The site on this target, an MnmC-like methyltransferase domain-containing protein from Bacteroidota, poses a problem of mixed chemistry. A helical stretch rich in aromatic rings lies beside loops bearing both acidic and basic side chains. A binder must cover the rings while accommodating the charges, which are costly to shield from water.

Target sequence: MIVRTTEDGSKTVYSEQFKQYYHSVFGAKTESEWVYINLGYLDAIKKFNAIRILEVGFGTGLNAFLSQKMADEHQISTSYVGLEAYPIRSGLFQGLNEDLQIYHTCEWERPKQLSKYFSFEKKEIEVENYEANQTFHLIYFDAFAPDAQPELWTAEIFKKLRKLLVQDGILTTYCSKVTVQKNLKQAGYKIEKHQGPPHKREILRAINLR

Starting design, a 76-residue helical minibinder: MTELQKLLEFLQQFQAEEGPELPPRARQLIRQMIRLLEENDANLNDGQMDELRDIFEEFMGIVMRHMAEQERRAAQ

All structures here are predictions, and every verdict on binding is computed from them rather than measured.

## Design 1: positions 3 and 65

Mutating the binder's Glu3 to Ala and Arg65 to Ile ranks higher than the start. In helix 1, Glu3 hydrogen-bonds to target Ser24, whereas Ala3 touches target Val25. In helix 3, Arg65 has no stable partner, but Ile65 nestles against target Tyr86, Phe144 and Gln149. That nonpolar packing plausibly helps, though the pose also shifts and neither mutation is tested alone. This design becomes the baseline.

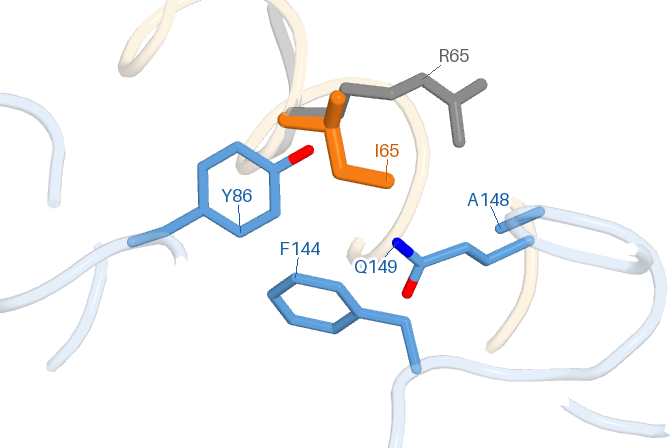
Arg65 to Ile near target Tyr86, Phe144, Ala148 and Gln149, with the old binder laid onto the new pose (old side chain gray, new orange, target residues blue). Only one of the repeated predictions is pictured each time, with dashes for its possible hydrogen bonds; the text goes by what most predictions agree on, which may be fewer bonds.

## Design 2: position 52

Leu52 to Ala, in helix 3, is predicted to bind more weakly. Both residues touch target Phe26, but a methyl group probably covers less of the ring. The salt bridge from binder Glu57 to target Arg201 also disappears. Leu52 stays.

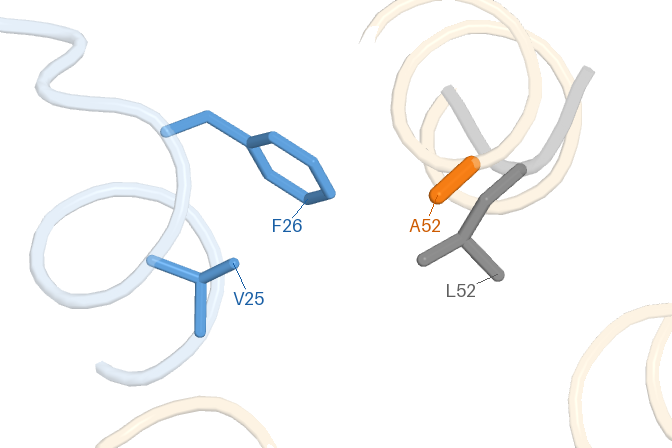
Leu52 to Ala beside target Val25 and Phe26.

## Design 3: positions 60 and 62

With Met60 to Glu and Ile62 to Leu, the modelled interface improves. These helix 3 positions keep their respective target partners, Phe18 and Ala148. Elsewhere, binder Glu18 gains a hydrogen bond to target Tyr14, and binder Glu58 reaches target Ala148. Small adjustments in fit may be responsible, and both mutations carry forward with the credit undivided.

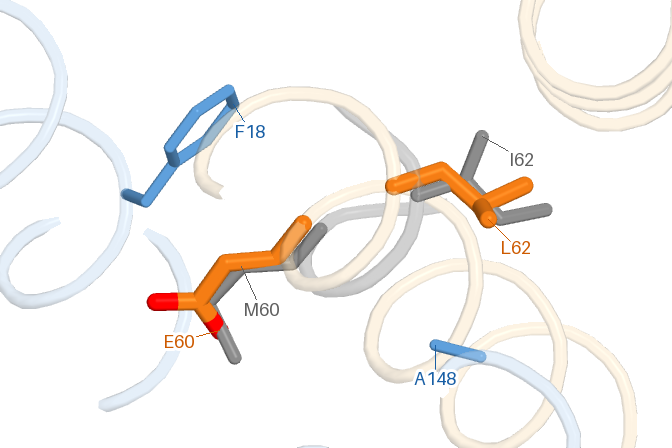
Met60 to Glu and Ile62 to Leu, with target Phe18 and Ala148.

## Design 4: positions 65 and 69

Ile65 to Gln together with Glu69 to Gln ranks far lower. Glu69 only grazes target Tyr86, while Ile65 lies against target Tyr86, Phe144 and Gln149. Neither glutamine holds a contact, and the pose moves. Since arginine also finds no partner at 65, this patch seems to prefer a nonpolar side chain. The baseline stands.

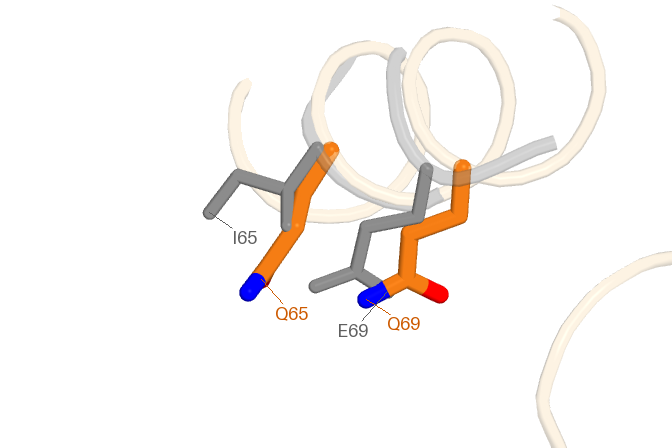
Ile65 to Gln and Glu69 to Gln, with the old binder laid onto the new pose and no target residue near enough to draw.

## Design 5: position 59

Phe59 to Trp is predicted to boost binding. Either ring rests on target Phe18, but the larger indole may cover it more fully. Binder Met67 also picks up a contact with target Met1. Trp59 joins the baseline.

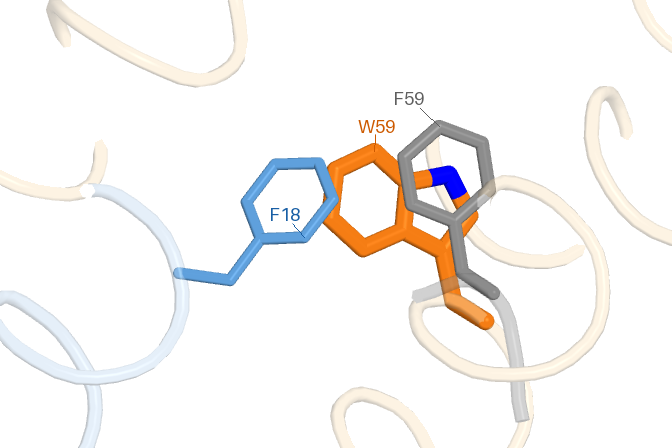
Phe59 to Trp next to target Phe18.

## Design 6: position 63

Val63 to Leu, one helical turn along, ranks worse. Both side chains meet target Phe18, so the contacts offer no explanation. Leucine may simply fit poorly around an already crowded ring. Val63 is retained.

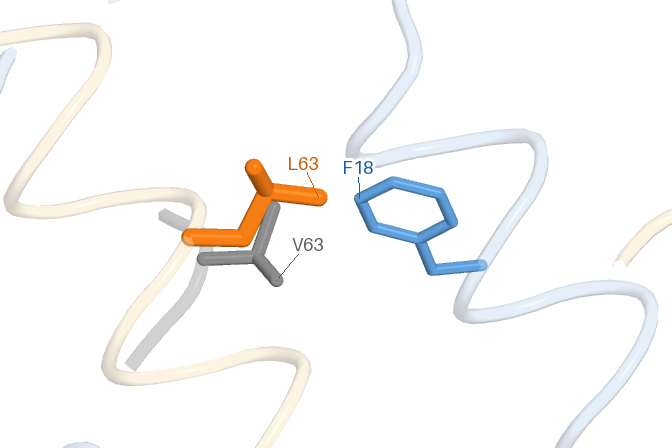
Val63 to Leu next to target Phe18.

## Design 7: positions 53 and 72

When Arg53 to Gly is paired with Arg72 to Ile, the modelled interface deteriorates sharply. In the baseline, Arg53 lies on target Tyr22, Phe26 and Arg201 despite nearby positive charges, and Arg72 hydrogen-bonds to the backbone of target Ala85. The variant cannot be placed reliably on the target. Glycine removes a side chain and may loosen helix 3, but either mutation could contribute. Both are dropped.

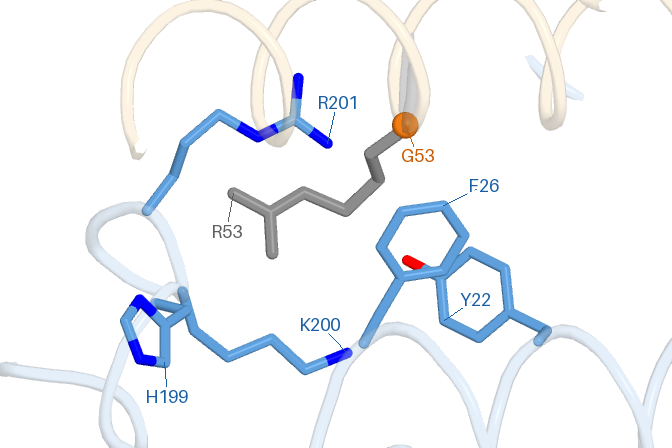
Arg53 to Gly, with the variant laid onto the earlier pose near target Tyr22, Phe26, His199, Lys200 and Arg201.

## Design 8: position 57

Glu57 to Leu is predicted to bind more tightly. The glutamate hydrogen-bonds to target Tyr22 and pairs with target Arg201, but also sits near the negative charge of target Glu31. Leucine gives up the polar bonds and keeps the packing on target Tyr22 and Tyr174. A salt bridge, it seems, need not repay the cost of placing a carboxylate among rings and near another acid. The baseline takes Leu57.

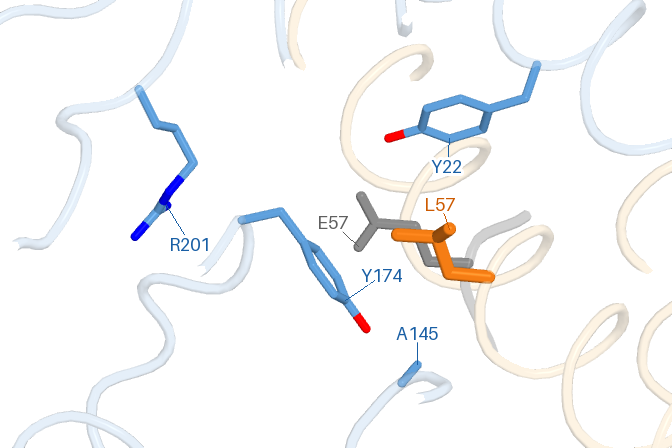
Glu57 to Leu among target Tyr22, Ala145, Tyr174 and Arg201.

## Design 9: positions 56 and 68

Phe56 to Trp with Ala68 to Gln ranks about the same. Trp56 adds target Tyr21 and Phe26 to the existing partners Phe18 and Tyr22, and Gln68 reaches target Lys11 as well as Tyr86. Meanwhile, binder Leu4, Ile65 and Arg72 each lose a contact, perhaps cancelling the gains. Neither mutation is kept.

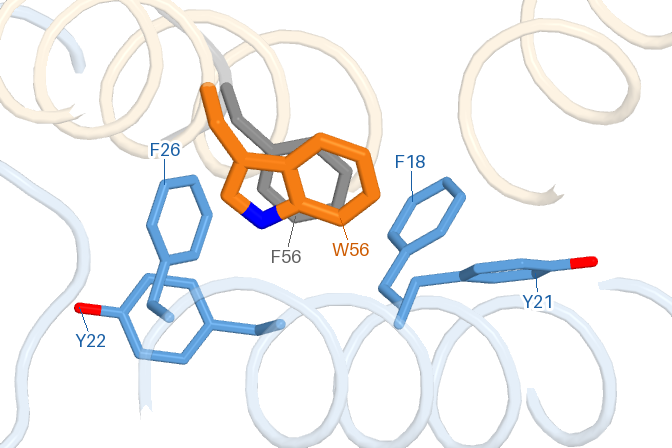
Phe56 to Trp amid target Phe18, Tyr21, Tyr22 and Phe26.

## Design 10: positions 52 and 57

Combining Leu52 to Trp and Leu57 to Ile is predicted to diminish binding greatly. Trp52 still meets target Phe26, but Ile57 loses target Tyr22 and only brushes target Ala145 and Tyr174. The pose shifts, taking helix 1 off target Ser24 and Val25. Tryptophan's bulk or isoleucine's branching near the backbone could be the cause. Both leucines remain.

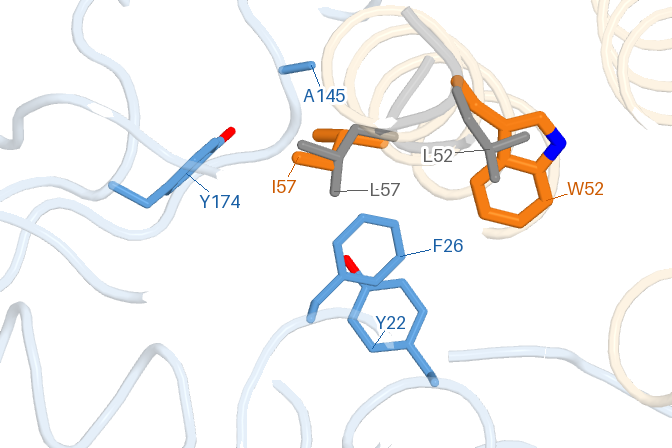
Leu57 to Ile and Leu52 to Trp, with target Tyr22, Phe26, Ala145 and Tyr174.

## Design 11: positions 53 and 67

Arg53 to Met plus Met67 to Trp ranks lower. Met53 preserves the packing on target Tyr22 and Phe26, while Trp67 adds target Phe18 to Lys11 and Tyr14. The hydrogen bond to target Tyr14 passes from binder Glu18 to Glu17. Nothing here clearly accounts for the decline, and the baseline is unchanged.

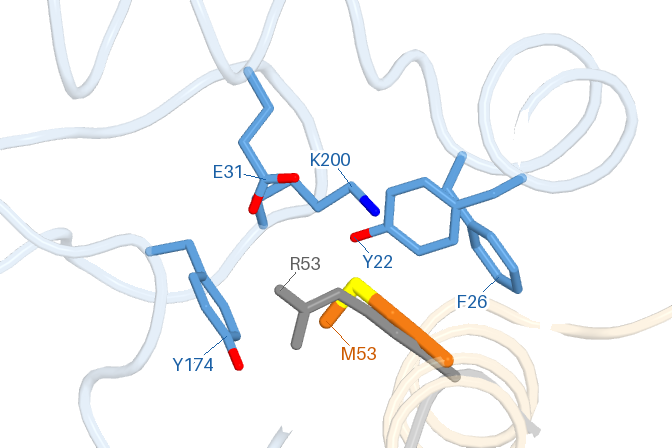
Arg53 to Met near target Tyr22, Phe26, Glu31, Tyr174 and Lys200.

## Design 12: positions 27 and 57

The pairing of Arg27 to Gln and Leu57 to Glu is predicted to bind more weakly. Position 27, in helix 2, has no lasting target contact either way. Glu57 recovers its bonds to target Tyr22 and Arg201 but lacks leucine's packing on target Tyr174. This agrees with design 8 in favoring leucine, and both mutations are discarded.

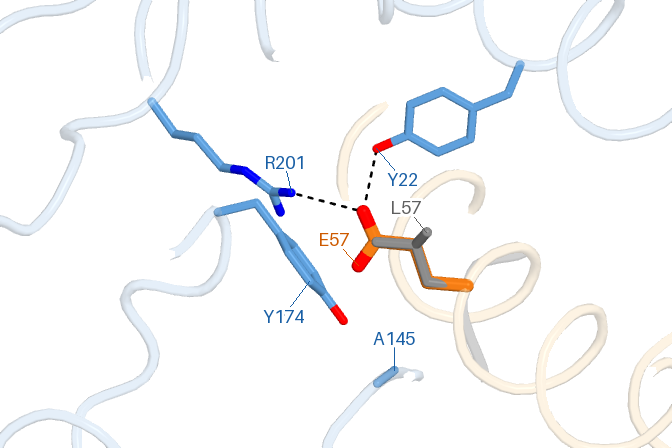
Leu57 to Glu among target Tyr22, Ala145, Tyr174 and Arg201.

## Design 13: position 41

Asp41 to Asn leaves predicted binding essentially unchanged. Neither version of this loop residue engages the target, and a new hydrogen bond from binder Arg53 to the backbone of target Tyr174 brings no evident benefit. Asp41 stays.

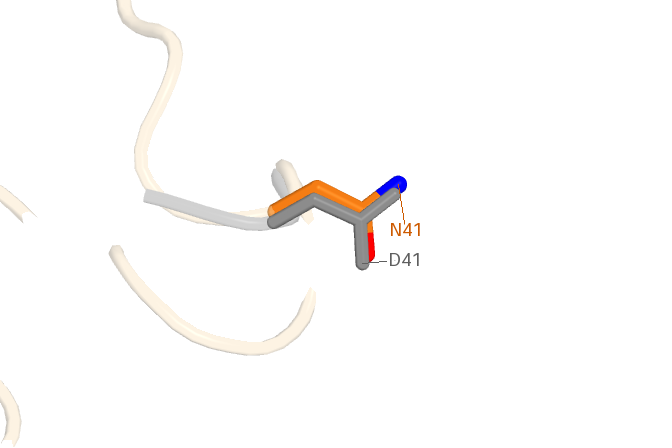
Asp41 to Asn, with no target residue close enough to show.

## Design 14: positions 10 and 56

With Phe10 to Ile and Phe56 to Glu, the design ranks far worse. In helix 1, Phe10 spans target Ile2, Tyr14, Gln17, Phe18 and Tyr21, whereas Ile10 misses Tyr14 and Gln17. Glu56 keeps target Tyr22 but loses Phe18. Removing both rings probably strips cover from the aromatic surface, though their separate shares are unknown. The baseline holds.

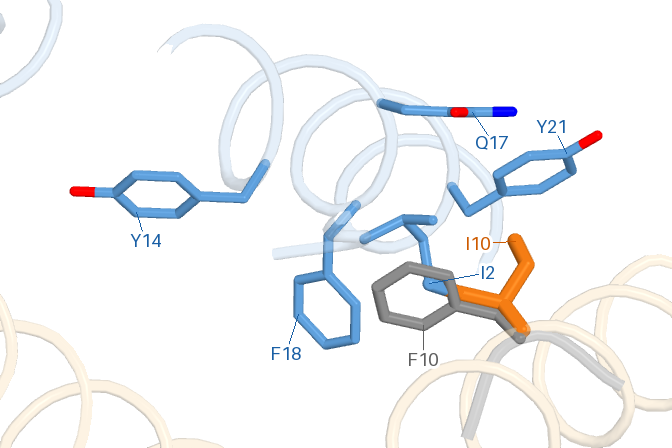
Phe10 to Ile with target Ile2, Tyr14, Gln17, Phe18 and Tyr21.

## Design 15: positions 13 and 54

Gln13 to Lys alongside Asp54 to Glu ranks about level with the baseline. Lys13 loses glutamine's contact with target Ile2, while the longer Glu54 turns a glancing approach to target Lys177 into a salt bridge. The effects may be small or may offset each other. Neither mutation is adopted.

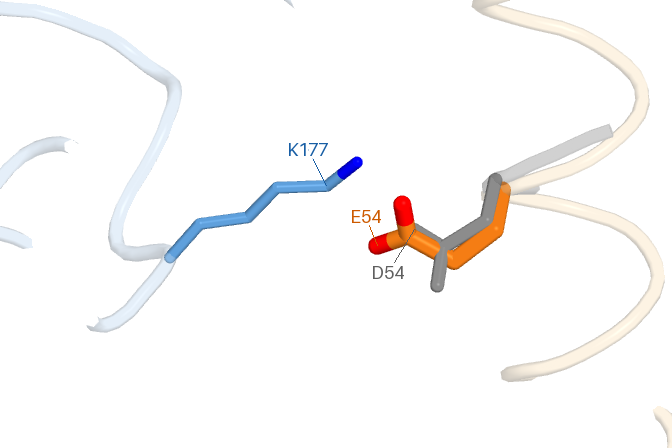
Asp54 to Glu beside target Lys177.

## What the target wants

Design 8 is the best overall and ranks far higher than the start, with a confidently predicted interface. It carries Ala3, Leu57, Trp59, Glu60, Leu62 and Ile65.

Final sequence: MTALQKLLEFLQQFQAEEGPELPPRARQLIRQMIRLLEENDANLNDGQMDELRDIFLEWEGLVMIHMAEQERRAAQ

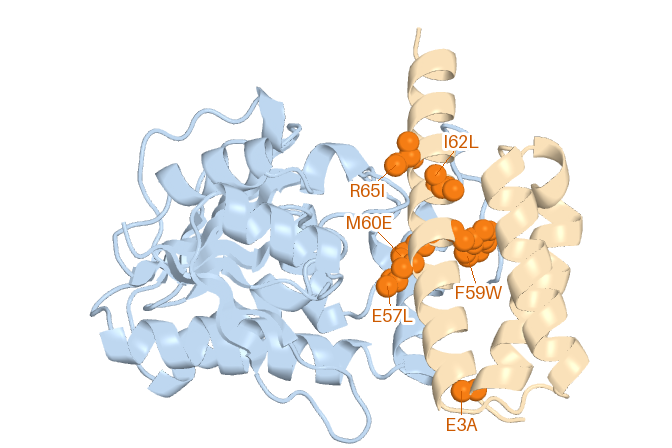
The final complex, with the target pale blue, the binder pale orange and side chains that differ from the start as orange spheres.

The predictions favor well-fitted nonpolar cover for the target's rings, supplied by binder helices 1 and 3. Around target Phe18, they favor aromatics at binder positions 10 and 56, tryptophan at 59 and compact valine at 63. They also favor binder Leu52 on target Phe26, binder Leu57 against target Tyr22 and Tyr174, and binder Ile65 against target Tyr86 and Phe144. The binder's Arg53 and Arg72 appear worth keeping, although neither is tested alone.

The models discourage polar side chains at 65, glutamate at 57, alanine at 52, leucine at 63 and removing the rings at 10 and 56 together. Extra bulk or an added salt bridge does not by itself promise tighter predicted binding.